Designing a minibinder against a bacterial MIP18 family-like domain-containing protein

The surface covered by the binder is one helix of this MIP18 family-like protein, together with neighbouring loops and a short strand. The starting binder, 91 residues long, lays its third and fourth helices across it. All structures and binding changes described here come from computation, not experiment.

Target: MSEAAGMPTEDQLRAAIRPIQDPEIHLGILDLGLIYGVQSEPNGTVRVRMTLTSPACPVGPLLQAQVHSALLKLPGVKEAKVELVWDPPWDPRTMATDDIKMELGLL

Starting binder: RHRNRIRRRLAGLSPEEKLEALRELAEEVGFPEELQELFNDAIDQLAEFLRTGRITAETAEEFIEMLVDIAEDYLEARARRRRRRRRRRRR

This is the structural model for those sequences.
Amino acid sequence: MSEAAGMPTEDQLRAAIRPIQDPEIHLGILDLGLIYGVQSEPNGTVRVRMTLTSPACPVGPLLQAQVHSALLKLPGVKEAKVELVWDPPWDPRTMATDDIKMELGLL
Amino acid sequence: RHRNRIRRRLAGLSPEEKLEALRELAEEVGFPEELQELFNDAIDQLAEFLRTGRITAETAEEFIEMLVDIAEDYLEARARRRRRRRRRRRR
Repeated sequence: MSEAAGMPTEDQLRAAIRPIQDPEIHLGILDLGLIYGVQSEPNGTVRVRMTLTSPACPVGPLLQAQVHSALLKLPGVKEAKVELVWDPPWDPRTMATDDIKMELGLL
Repeated sequence: RHRNRIRRRLAGLSPEEKLEALRELAEEVGFPEELQELFNDAIDQLAEFLRTGRITAETAEEFIEMLVDIAEDYLEARARRRRRRRRRRRR
């Protein structure tokens, strides 16, 4: 039993994020590989490191807000930190599921 | 029953007018600081993209609906917390 008892597990964090799609291409951000890490902390904070399909994405803040909103709904969460990261750069050939690669024309 | 308050207040407005109204409405919602900042940044970015023609009005409407969903969900969660606190106070 960890000191983060009552906080969401990583699986629960990902389940909250799963319905969220990239708003331009309408594909799930988890299956796209845009979520680089999720973490619960004992003090009621959850952290997500995520990226965008490109730095020119017109709706980065909207996507971050959708993730933030979804995390705040989870029991035990008092604060969410949704951080954009650019390293490593997103590469769908290695980071997306095979179904997503097919949708993007990479197979 | 309480859903759609924001949608009703935005009915009939242009996308540009909706974004302006959403900025004002965001202060009433009472978001946590980080979500408030992200929400306002999203509004600013959409307004810029719409002004410069990088997105269409139809696309802006789709993104505005996502912002409305965020705000409506938060208002509903606040209403539920207020009902629980009133019950506890009566003890």

Each design makes replacements in the binder and is compared with the baseline, the best design up to that point.

1. F49Y+F63R changes Phe49 in helix 3, which rests on the target's Pro58, and Phe63 in helix 4, which touches its Pro23, Val59 and Leu62. The pair is expected to help, and this design becomes the baseline. Tyr49 keeps the proline contact, while Arg63 holds Pro23 and Leu62. Arginine may suit a site near the target's acidic Glu24, but either replacement could be responsible.

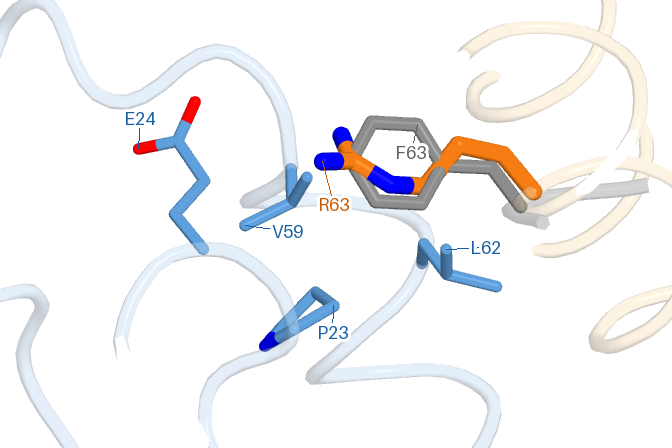
F63R beside target Pro23, Glu24, Val59 and Leu62, with the old side chain gray, the new one orange and target residues blue. Only one of the repeated predictions is pictured each time, with dashes for its possible hydrogen bonds; some don't hold up in repeat predictions, and the text doesn't count them.

2. E34Q+A42L alters helix 3. Glu34 lies against the target's His68, forms a salt bridge with its Lys81 and hydrogen-bonds to its Val82 backbone; Ala42 touches target Pro61 and Leu62. The result is a large predicted loss. Gln34 keeps the hydrogen bond but cannot form the salt bridge. Leu42 retains alanine's partners, yet the binder's Asp41 and Gln45 leave Pro61, suggesting that the added bulk displaces them.

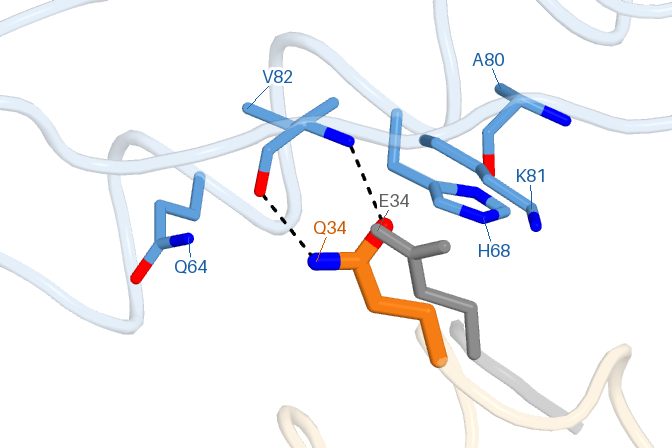
E34Q with target His68, Lys81 and Val82.

3. D73Q+R81K replaces Asp73, which forms a salt bridge with the target's Lys73, and Arg81, which has no lasting target contact. This is predicted to diminish binding greatly. Gln73 hydrogen-bonds to target Ser69, and the binder's new Lys81 to the target's Val77 backbone. These bonds apparently do not make up for the missing charge pair.

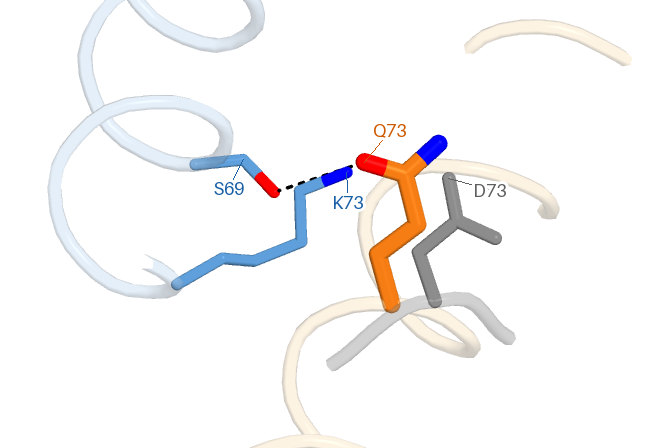
D73Q with target Ser69 and Lys73.

4. E34P+M66Y removes Glu34 from the target's His68, Lys81 and Val82, and Met66 from its Pro23 and Leu62. The design is far inferior by the score. Pro34 only grazes target His68 and Ala80, while Tyr66 trades Pro23 for target Gln66. Proline cannot reproduce glutamate's polar bonds, a plausible part of the cost.

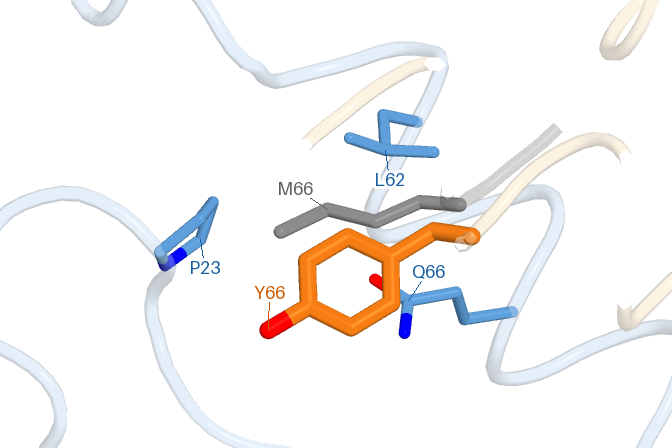
M66Y with target Pro23, Leu62 and Gln66.

5. E34F+L38F puts aromatic rings in place of Glu34, the partner of target Lys81, and Leu38, which lies on target Gln64, Ala65 and His68. The pair is expected to hurt badly. No reliable binding arrangement emerges, so lost charge and crowding are only possible explanations.

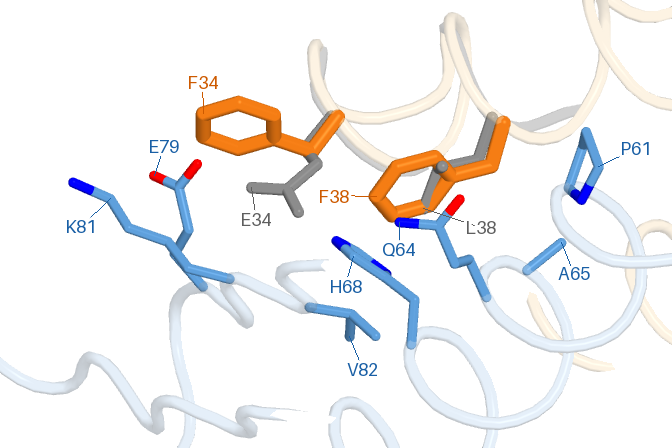
L38F and E34F with target Gln64, Ala65, His68, Lys81 and Val82.

6. L38S+E72D shortens Leu38, over the target's Gln64, Ala65 and His68, and the binder's Glu72, which makes no steady contact. A large predicted loss follows. Ser38 still touches Gln64 and Ala65 and hydrogen-bonds to His68, while Asp72 stays uninvolved. Serine probably covers too little of the target helix.

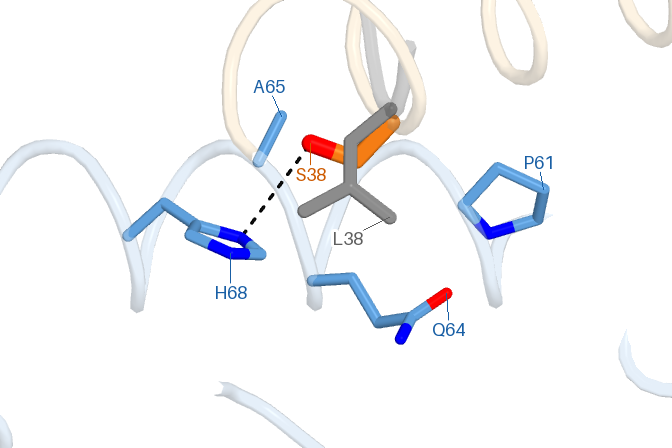
L38S with target Gln64, Ala65 and His68.

7. E34R+A42R+I70F reverses the charge facing target Lys81, enlarges the alanine on target Pro61 and Leu62, and replaces Ile70, which sits on target Ala65, Gln66 and Ser69. The combination is predicted to diminish binding sharply. The binder's placement becomes uncertain; charge repulsion or excess bulk could each contribute.

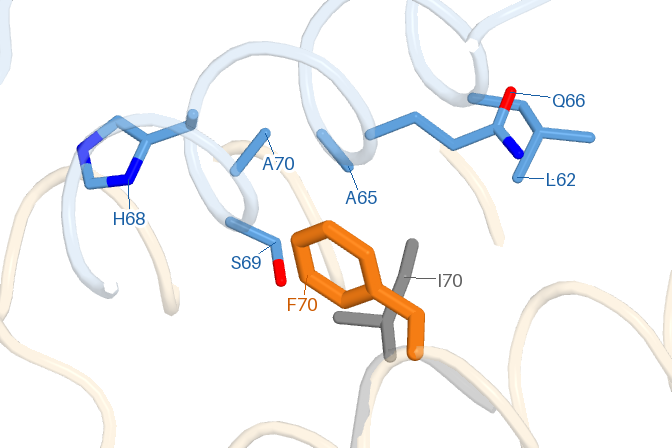
I70F, overlaid on the baseline pose, with target Ala65, Gln66 and Ser69.

8. P32F+L35S+M66Y changes the loop residue Pro32, on the target's Leu72, along with Leu35, on its Ala65 and His68, and Met66, on its Pro23 and Leu62. The design is inferior by the score. Phe32 finds no steady partner and Ser35 only brushes target His68 and Leu72. Tyr66 keeps methionine's contacts, so thinner nonpolar packing at 32 and 35 may be the cause.

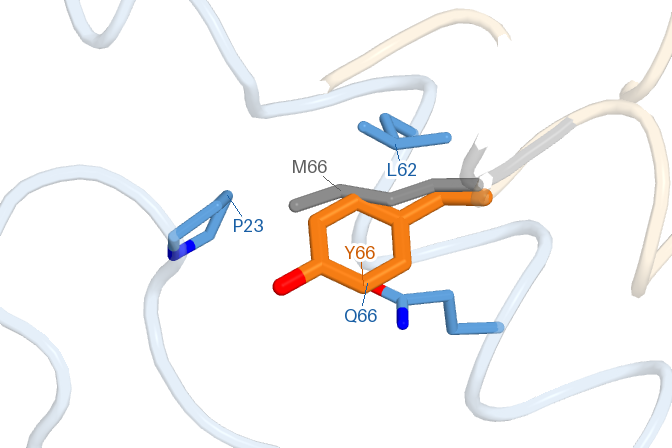
M66Y with target Pro23, Leu62 and Gln66.

9. L38R+R63L+I70K places positive charges at Leu38 and Ile70, which both touch target Ala65, and removes one at Arg63, beside target Pro23 and Leu62. These replacements are expected to hurt severely. The prediction settles on no trustworthy complex, leaving no contacts to explain why.

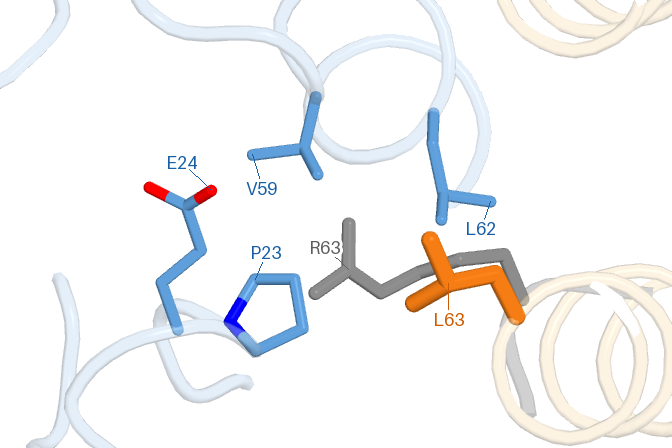
R63L, overlaid on the baseline pose, with target Pro23, Glu24, Val59 and Leu62.

10. L38F+D41G+A42V reworks the middle of helix 3, where Leu38 covers target Gln64, Ala65 and His68, Asp41 touches target Pro61, and Ala42 meets Pro61 and Leu62. The predicted loss is large. Phe38 additionally reaches target Val82 and Val42 keeps alanine's partners, but Gly41 hardly meets Pro61 and the binder's Leu67 leaves Leu62. Larger side chains may disturb the fit, and glycine may weaken the helix.

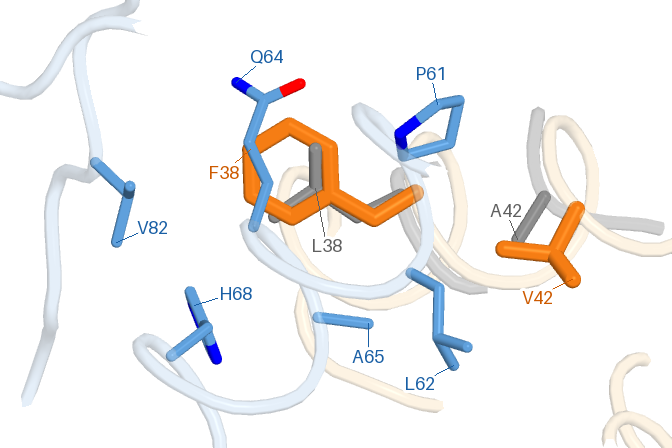
L38F and A42V with target Pro61, Leu62, Ala65, His68 and Val82.

11. E34T+L38F changes the two helix 3 residues that share the target's His68, with Glu34 also bonding to its Lys81 and Val82. By the score, the design is much inferior. Thr34 touches only His68, while Phe38 again extends to Val82. The ring's extra reach seems a poor exchange for glutamate's polar bonds.

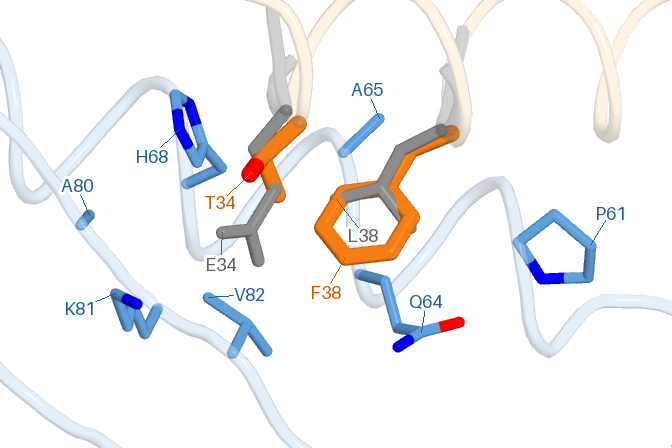
L38F and E34T with target Gln64, Ala65, His68, Lys81 and Val82.

12. L35Y+Y49I+I70S replaces Leu35, on target Ala65 and His68, Tyr49, on target Pro58, and Ile70, on target Ala65, Gln66 and Ser69. Together they are predicted to diminish binding substantially. Tyr35 adds a contact with Ser69, and Ser70 hydrogen-bonds to Ser69 and the Ala65 backbone, but Ile49 scarcely reaches Pro58. Reduced nonpolar coverage at 49 and 70 may outweigh the new bonds.

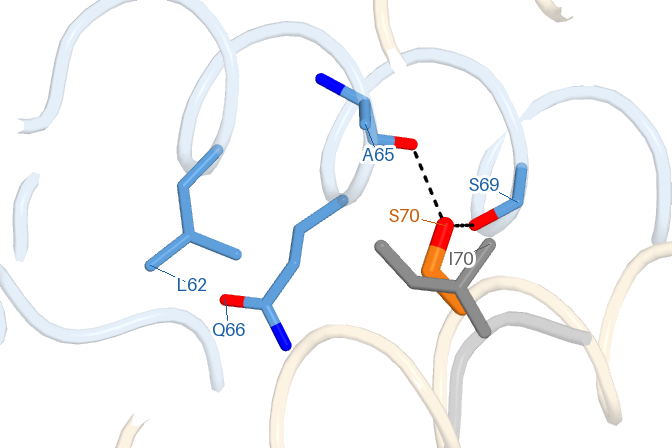
I70S with target Leu62, Ala65, Gln66 and Ser69.

13. E34W+Q45K+R63N alters Glu34, at the target's strand, Gln45, on its Pro58 and Pro61, and Arg63, on its Pro23 and Leu62. The outcome is a large predicted loss, with no dependable pose. Glutamate's salt bridge is necessarily gone, but the three effects cannot be separated.

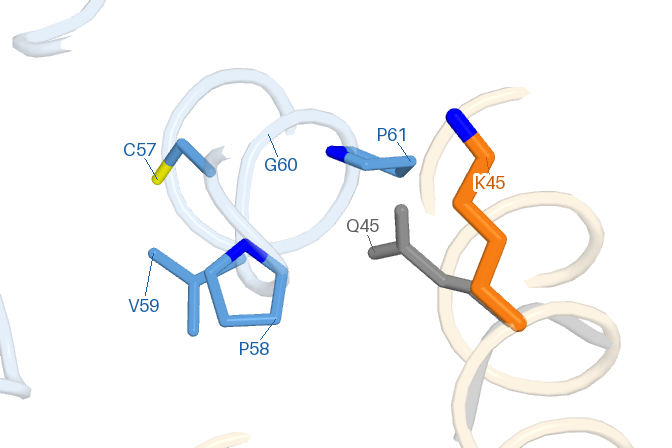
Q45K, overlaid on the baseline pose, with target Pro58, Val59 and Pro61.

14. Y49F+R63K restores phenylalanine over the target's Pro58 and substitutes lysine for the arginine on its Pro23 and Leu62. This is expected to hurt. Phe49 keeps Pro58, while Lys63 keeps both partners, adds target Val59 and hydrogen-bonds to the Pro23 backbone. The contacts do not explain the loss, but a positive charge at 63 alone does not seem to reproduce the benefit of design 1.

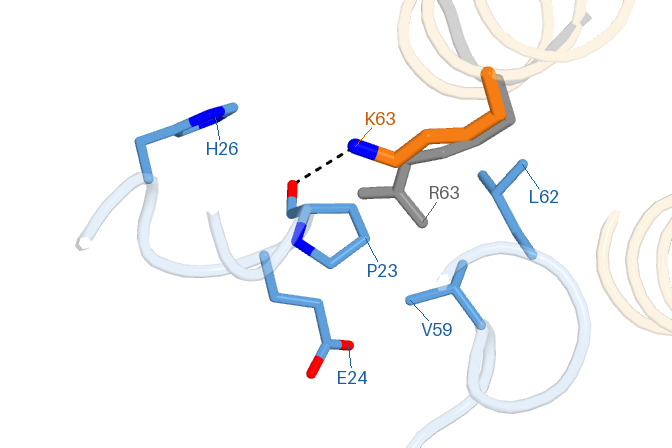
R63K with target Pro23, Glu24, Val59 and Leu62.

15. E34Q+L35I neutralizes the glutamate paired with target Lys81 and reshapes the leucine on target Ala65 and His68. A steep loss is predicted. Gln34 now barely reaches target Val82, and both Ile35 and the binder's Leu38 lose Ala65. Even these conservative replacements appear to unseat helix 3.

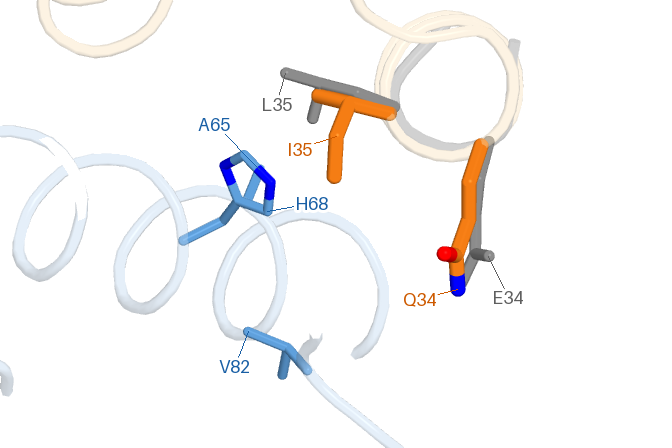
E34Q and L35I, with the baseline binder overlaid on the new pose, beside target Ala65, His68 and Val82.

16. I6V+I43V+A77L changes residues in helices 1, 3 and 4, none in steady contact with the target. The combination is predicted to boost binding and becomes the baseline. Val6 and Val43 still make no steady contact, but Leu77 reaches the target's Leu72. The binder's Tyr74 joins it there, and its Arg81 hydrogen-bonds to the target's Val77 backbone. This extended nonpolar patch is the likeliest reason, although A77L is not tested alone.

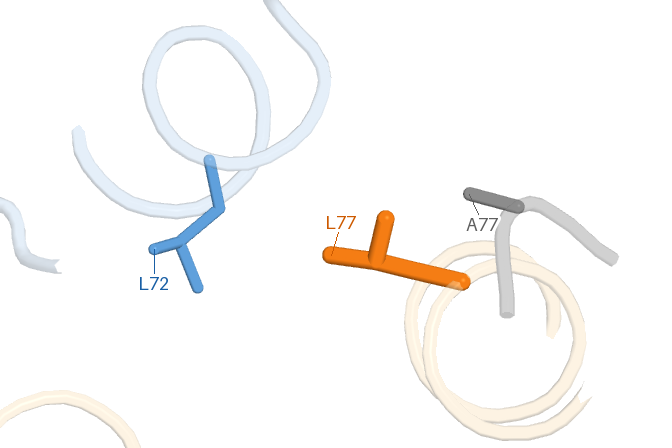
A77L with target Leu72.

17. L38K+D41E replaces Leu38, on target Gln64, Ala65 and His68, and Asp41, on target Pro61. Predicted binding is essentially unchanged, so the baseline stays. Lys38 keeps Gln64 and Ala65 but not His68, and Glu41 keeps Pro61. Lysine's long carbon chain may stand in for leucine, perhaps steadied by the glutamate one turn away.

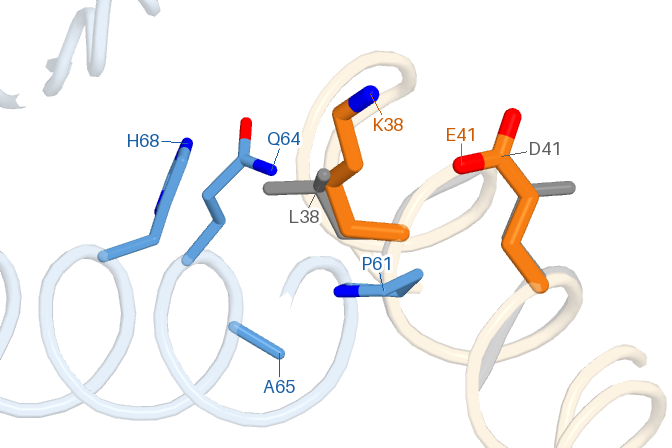
L38K and D41E with target Pro61, Gln64, Ala65 and His68.

The best overall is design 16, carrying F49Y+F63R+I6V+I43V+A77L. It is far superior to the start by the score, and its interface is predicted with confidence. In this final model, Arg63 forms a salt bridge with target Glu24 and touches target Val59 and Leu62. Glu34 keeps its backbone hydrogen bond and its contact with target Lys81, though not the salt bridge.

Final binder: RHRNRVRRRLAGLSPEEKLEALRELAEEVGFPEELQELFNDAVDQLAEYLRTGRITAETAEERIEMLVDIAEDYLELRARRRRRRRRRRRR

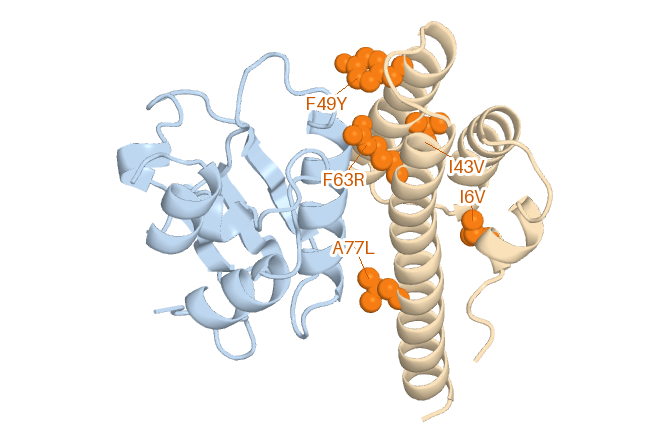
The whole final complex, with the target pale blue, the binder pale orange and side chains that differ from the start as orange spheres.

What does this target want? With the caution that every design changes several positions, the predictions favor a nonpolar core on the target helix: the binder's Leu35 and Ile70 around target Ala65, and its small Ala42, Met66 and Leu67 around target Leu62. Binder position 38 suits leucine, or lysine when accompanied by Glu41. At the ends of the interface, the favored binder residues are Tyr49 on target Pro58, and Pro32, Tyr74 and Leu77 on target Leu72.

Around that core, the predictions favor complementary charges: the binder's Glu34 by target Lys81 and Val82, its Asp73 against target Lys73, and its Arg63 near target Glu24. They argue against replacing either acid, enlarging position 42, placing phenylalanine at 38, or trading the nonpolar side chains at 35, 38 and 70 for serine, even where a new hydrogen bond results.